Fitting a minibinder to an Atopobiaceae polyketide cyclase/dehydrase/lipid transport protein

A site that mixes hydrophobic side chains with charged ones poses a chemical problem: a binder must cover the oily surface without stranding polar groups away from water. The target, a polyketide cyclase/dehydrase/lipid transport protein from Atopobiaceae, presents such a mixture on its helices, strands and loops. All structures and binding effects here are computed rather than measured.

Target sequence: MRVQRAVAASPERVFALIERSVAADMEQAGRKPGPAGIRRGTAYTKSMRTKLGASRSVKVRVEAFDAPHLYEASFTSADGVNRVRYEVESAGGGALVSYEESFEAPTRLGSLNGRIMQRLYAHRAKRRMNALLDVMEAQLAAE

Starting 65-residue binder: DEEEEEEEIRRFSGGDPKAMELMRLMINGNYKAAVALAKASKGDEAVSKIILKIMFYSPYYYLYD

The binder initially makes most of its contacts through helix 4. Each mutant is compared with the parent sequence, the best design so far. Replacements always name binder residues, and the partners they touch belong to the target.

1. Y61F+Y62F removes two hydroxyls from helix 4, where Y61 grazes target N82 and Y62 has no lasting partner. The mutant ranks worse. Its placement on the target is uncertain, so contacts cannot explain why.

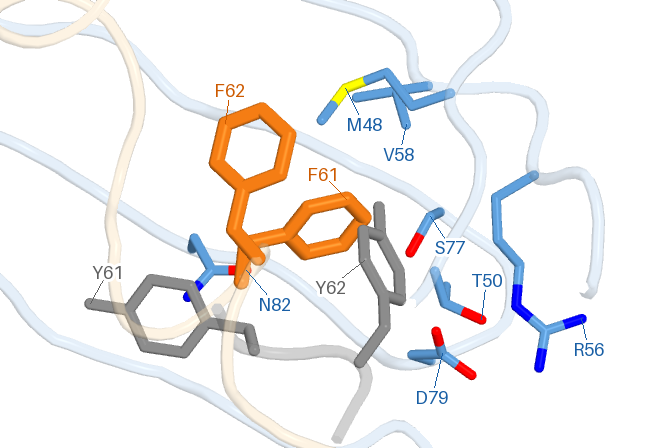
Y61F+Y62F near target M48, D79 and N82, with old side chains gray, new ones orange and target residues blue. The close-ups each come from a single predicted structure, whose polar contacts are dashed; the text counts only contacts that most of the models share.

2. E8D+F12L alters helix 1, where E8 brushes target R49 and F12 rests against Q28. The predicted effect is negative. No reliable binding geometry emerges, and either smaller side chain could be responsible.

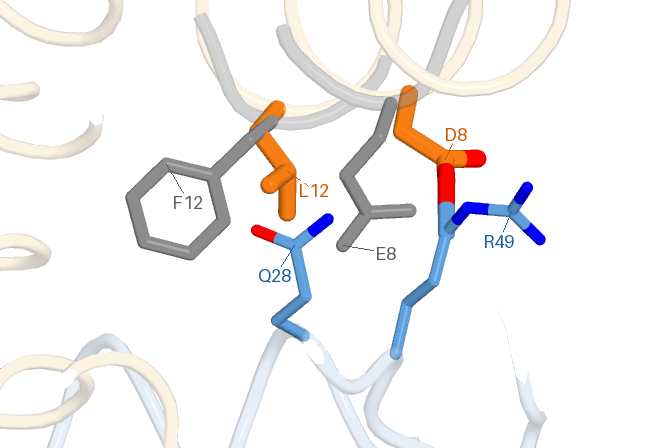
E8D+F12L beside target Q28 and R49.

3. E5T+L52Y replaces a glutamate skimming target K51 and a helix 4 leucine lying against L17 and S21. This mutant is predicted to bind worse. Tyrosine may fit poorly, but the modelled complex is too uncertain to tell.

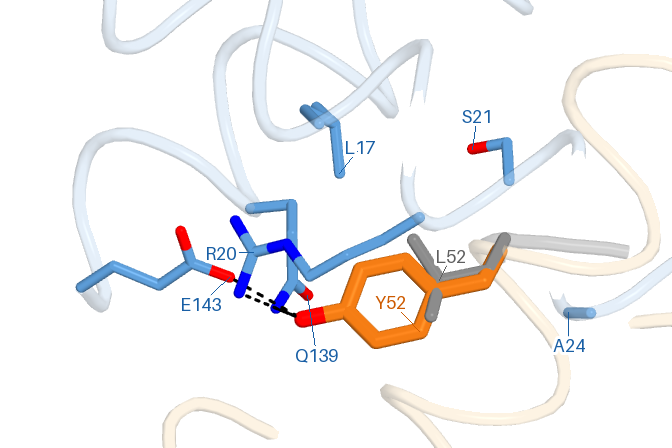
L52Y among target L17, R20 and S21.

4. E4D+I51L changes E4, at the edge of target R49 and G53, and I51, which meets V135 and Q139 from helix 4. Although conservative, the pair ranks worse. No dependable arrangement is found, leaving the cause open.

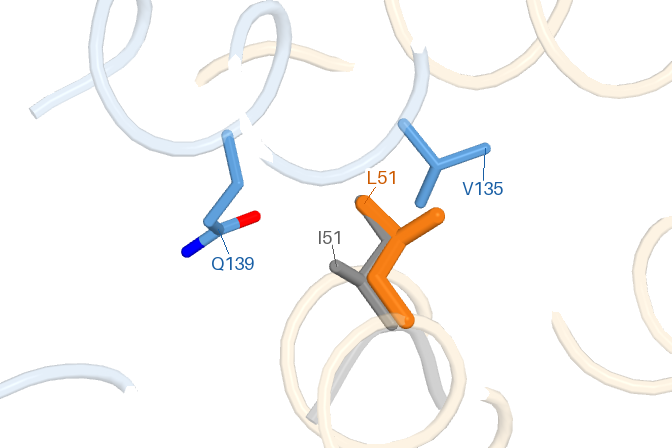
I51L beside target V135 and Q139.

5. E4K+S48N+Y61T reverses the charge near target R49, replaces a helix 4 serine hydrogen-bonded to Q139, and removes the ring near N82. The predicted effect is negative. The new contacts cannot be assigned reliably.

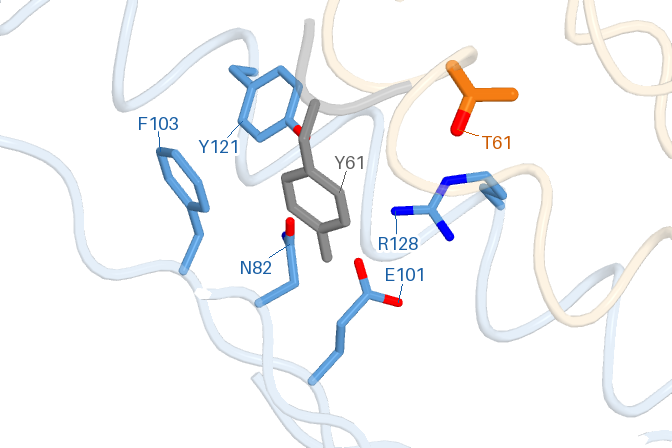
Y61T laid onto the parent's pose near target N82, F103 and Y121.

6. Y31W+L52T+Y61S enlarges the helix 3 ring against target R127, R128 and A131, and shrinks the residues by S21 and N82. Binding is predicted to be worse. The binder's position is again unresolved, as is the reason.

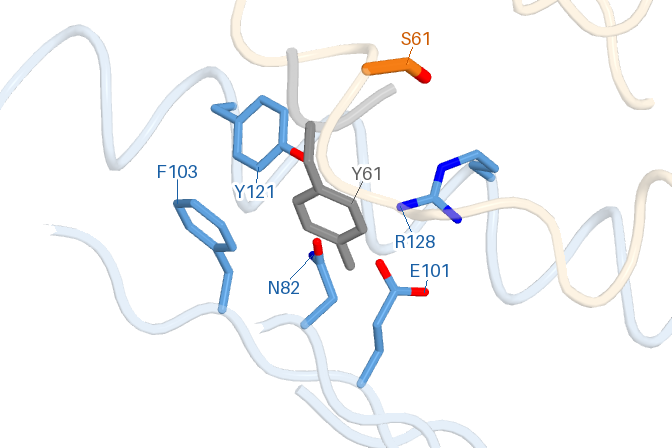
Y61S superimposed on the parent's pose near target N82, E101 and R128.

7. E4F+S48H puts rings in place of the glutamate near target R49 and the serine bonded to Q139. It ranks worse, so the starting design remains the parent sequence. Position 48 may need a small residue, though no trustworthy structure supports this.

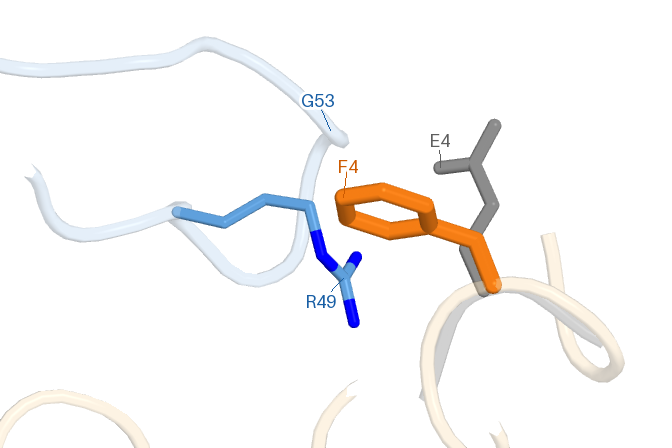
E4F laid onto the parent's pose beside target R49 and G53.

8. D1S+M55I+F56M changes the terminus near target K51 and two helix 4 residues: M55 touches I18 and S21, while F56 spans S21, V22, D25, Y71, F75, V84 and Y86. The mutant ranks far better and becomes the parent sequence. I55 meets target L17, S21 and M136, M56 keeps S21, V22 and D25, and binder P59 reaches N82. A branched residue beside a flexible one may seat the helix better, although no replacement is tested alone.

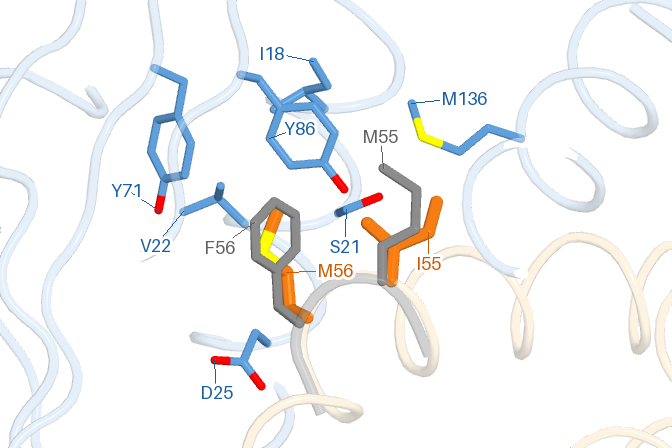
M55I+F56M among target S21, V22, D25 and M136.

9. F12L+K42P+I50M+Y62F changes F12 against target Q28, loop residue K42 against A142, the unengaged I50, and Y62, which now hydrogen-bonds to N82 and touches F103 and Y121. The predicted effect is positive, and all four are kept. L12 retains Q28, P42 only grazes A142, M50 stays free, F62 moves to R128, and binder P59 gains target F75. F12L and Y62F both appeared in losing mutants, so context probably matters.

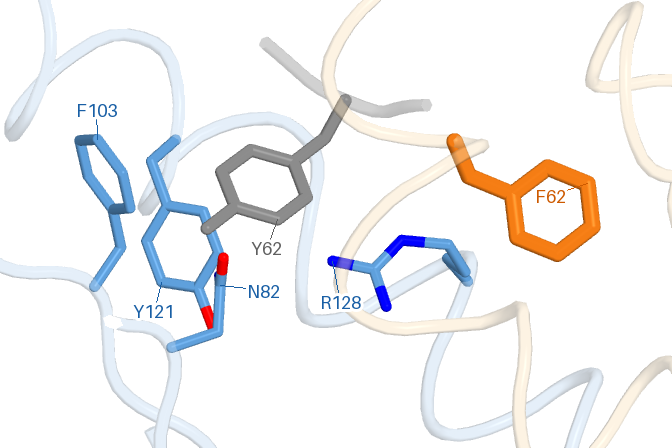
Y62F with target N82, F103, Y121 and R128.

10. E5I+Y61L replaces residues lying against the target's loop, at K51 and R49 respectively. The mutant is predicted to bind better and is carried forward. I5 keeps K51, L61 turns to R128, and binder V35, M56 and L63 gain target A131, F75 and D79, although backbone bonds to S21 and K46 disappear. The aliphatic replacements may suit the hydrocarbon stems of lysine and arginine.

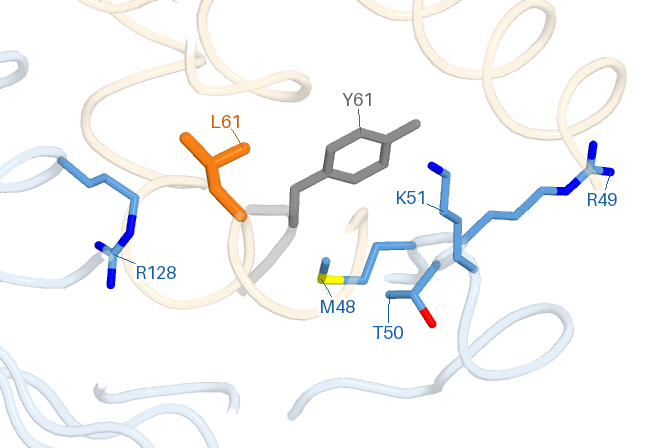
Y61L with target R49, K51 and R128.

11. E7Y+R11H+A38M+F62E replaces E7, salt-bridged to target R49, the lightly engaged R11 and A38, and F62, now against F103, L120 and Y121. It ranks worse. H11 bonds to Q28, M38 touches V135 and E62 pairs with R128, while Y7 has no partner. The new polar contacts probably fail to repay the lost aromatic packing and original salt bridge.

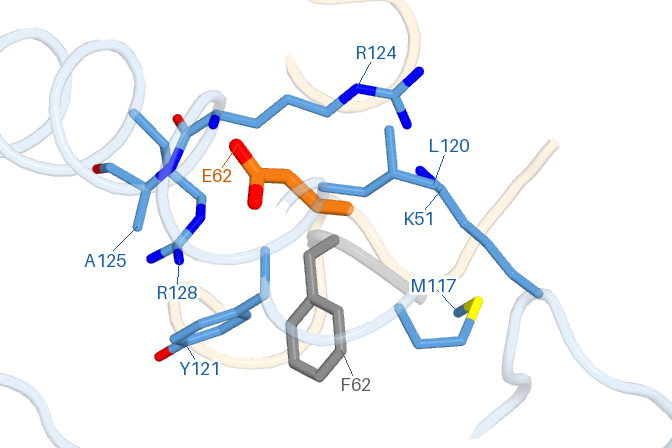
F62E near target L120, Y121, R124 and R128.

12. P42K+I55M+Y64S changes P42 near target A142, I55 against L17, S21, L132 and M136, and Y64, which lies along and hydrogen-bonds to the R49–K51 loop. The predicted effect is negative. K42 settles on A142 and M55 adds I18, but S64 scarcely reaches the loop. Losing that attachment is a plausible cause.

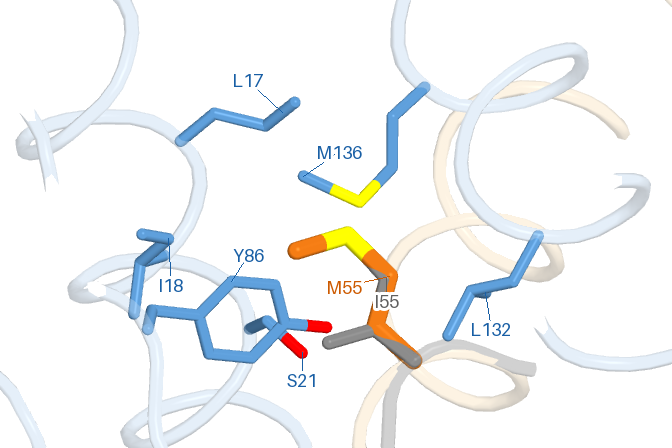
I55M among target L17, I18, L132 and M136.

13. S58P+L61F replaces a helix 4 serine hydrogen-bonded to target E101 and R128, and the leucine against R128. Predicted binding is worse. P58 finds no stable partner and F61 shifts to R49. Proline lacks the hydroxyl and may distort the helix, though the larger residue at 61 could also contribute.

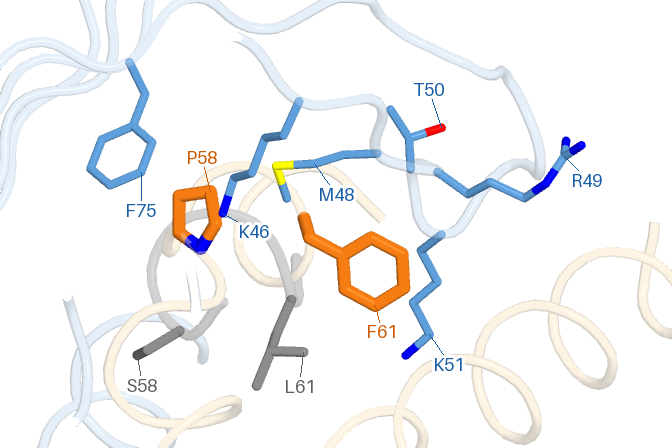
S58P+L61F near target M48, R49 and F75, with the parent laid onto the new pose.

14. K39I+L52Y+P59L changes K39, just touching target A138, L52 against R20 and S21, and P59 against F75, N82, V84 and E101. The mutant ranks far worse. I39 stays peripheral and Y52 bonds to R20 and E143, but L59 loses V84, while binder I55 and M56 lose target L132 and F75. The added bulk may lift helix 4 off these hydrophobic partners.

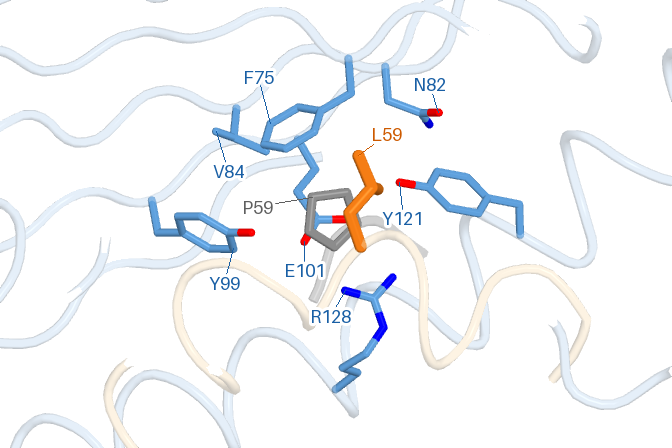
P59L among target F75, N82, V84 and E101.

15. L12E+P42E+L63V+D65N changes residues grazing target Q28 and A142, along with L63, which touches T50 and D79 and shares a backbone bond with K51, and D65, salt-bridged to R124. The predicted effect is strongly negative. E12 bonds to Q28 and E42 meets A142, but V63 leaves the loop and N65 trades the salt bridge for contact with K51. A loosened C-terminus may explain the drop.

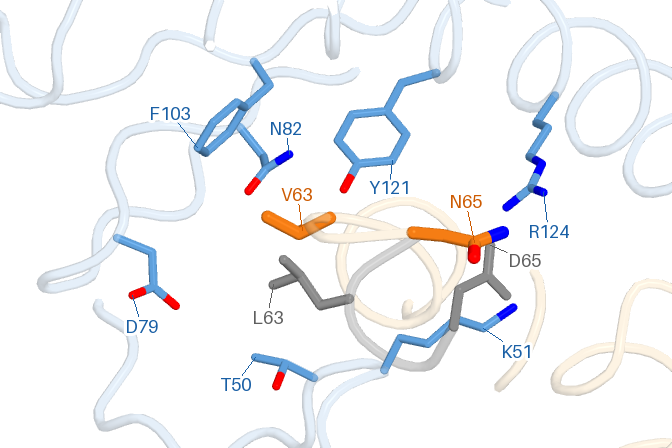
L63V+D65N near target T50, K51, D79 and R124.

16. E4Q+G29H+L63Y alters marginal contacts with target R49 and R124, plus the leucine against T50 and D79. This combination ranks worse. Q4 and H29 engage their neighbours more closely, yet Y63 only skims K51 and N82. Together with the valine result, this suggests that leucine's shape suits the loop.

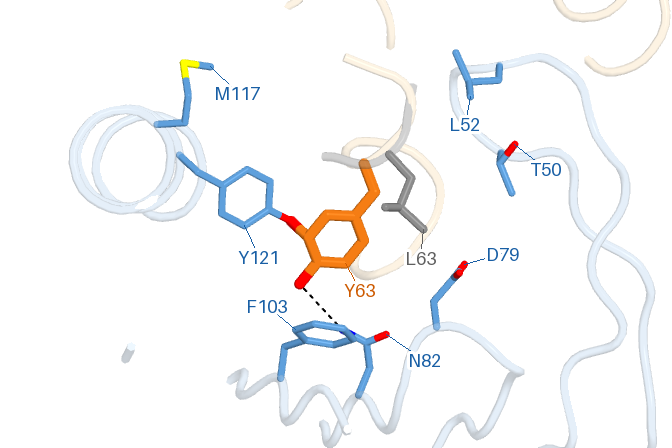
L63Y beside target T50, D79 and N82.

17. K53L+I55M+Y57F+S58I changes four helix 4 residues: K53 bonds to target Q28, I55 sits by L17 and M136, Y57 covers M48, and S58 bonds to E101 and R128. The mutant is predicted to bind worse. M55 and F57 keep their partners, while L53 and I58 exchange hydrogen bonds for nonpolar contact. Covering target E101 without a donor is probably costly.

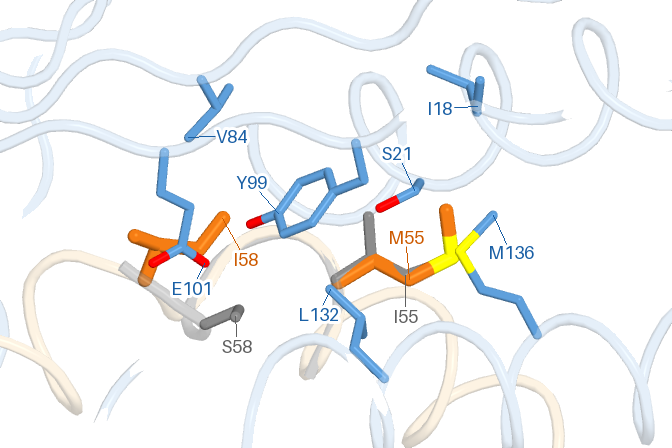
I55M+S58I with target I18, V84, E101 and M136.

18. I5E+I51F replaces one isoleucine against target K51 and another against V135 and Q139. It ranks far worse. E5 keeps little contact, and F51 extends to L132 and M136, which binder I55 loses. The ring appears to displace its neighbour, although the reversal at position 5 may share the cost.

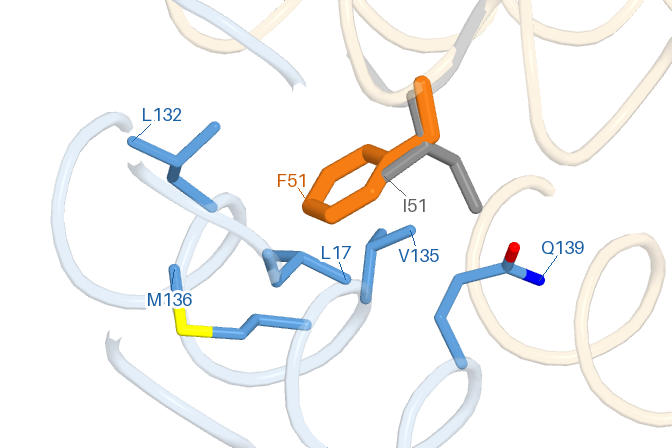
I51F among target L132, V135, M136 and Q139.

19. G29E+I51Y changes the loop glycine near target R124 and the isoleucine against V135 and Q139. Predicted binding is far worse. The complex cannot be modelled with confidence, but crowding at binder position 51 would agree with the phenylalanine result.

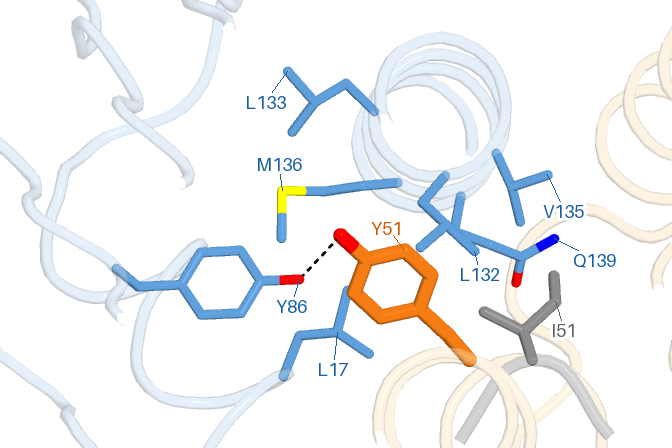
I51Y near target L132, V135, M136 and Q139.

The best design is mutant 10, which carries D1S+E5I+F12L+K42P+I50M+M55I+F56M+Y61L+Y62F. It ranks far better than the start, and its interface is predicted with confidence.

Final sequence: SEEEIEEEIRRLSGGDPKAMELMRLMINGNYKAAVALAKASPGDEAVSKMILKIIMYSPYLFLYD

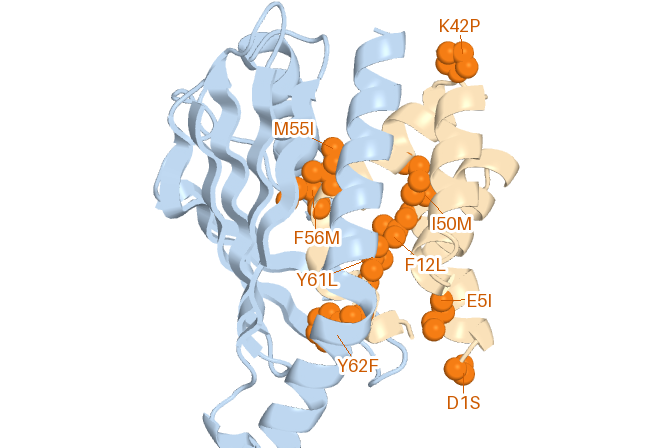
The final complex, with the target pale blue, the binder pale orange and side chains that differ from the start as orange spheres.

The predictions favor an interface carried by helix 4, with moderately sized nonpolar residues facing the target's helices: binder I51 against V135, L52 against R20 and S21, I55 against L17, L132 and M136, and M56 reaching from V22 to strand residue F75. Farther along, they favor a compact P59 on the strands, an aliphatic L61 beside target R128, and an aromatic F62 against F103, L120 and Y121. Binder L63 and Y64 hold the target's R49–K51 loop, while Y31 and V35 add support from helix 3.

They also favor specific polar partners: binder S48 for target Q139, K53 for Q28, S58 for E101 and R128, and the acids E7 and D65 for R49 and R124. Because every mutant combines replacements, these preferences are inferences. The predictions argue against rings at binder positions 51 and 52, added bulk at 59, nonpolar residues at 58, an acid at 62, and smaller side chains at 63 and 64, even when such mutants gain contacts elsewhere.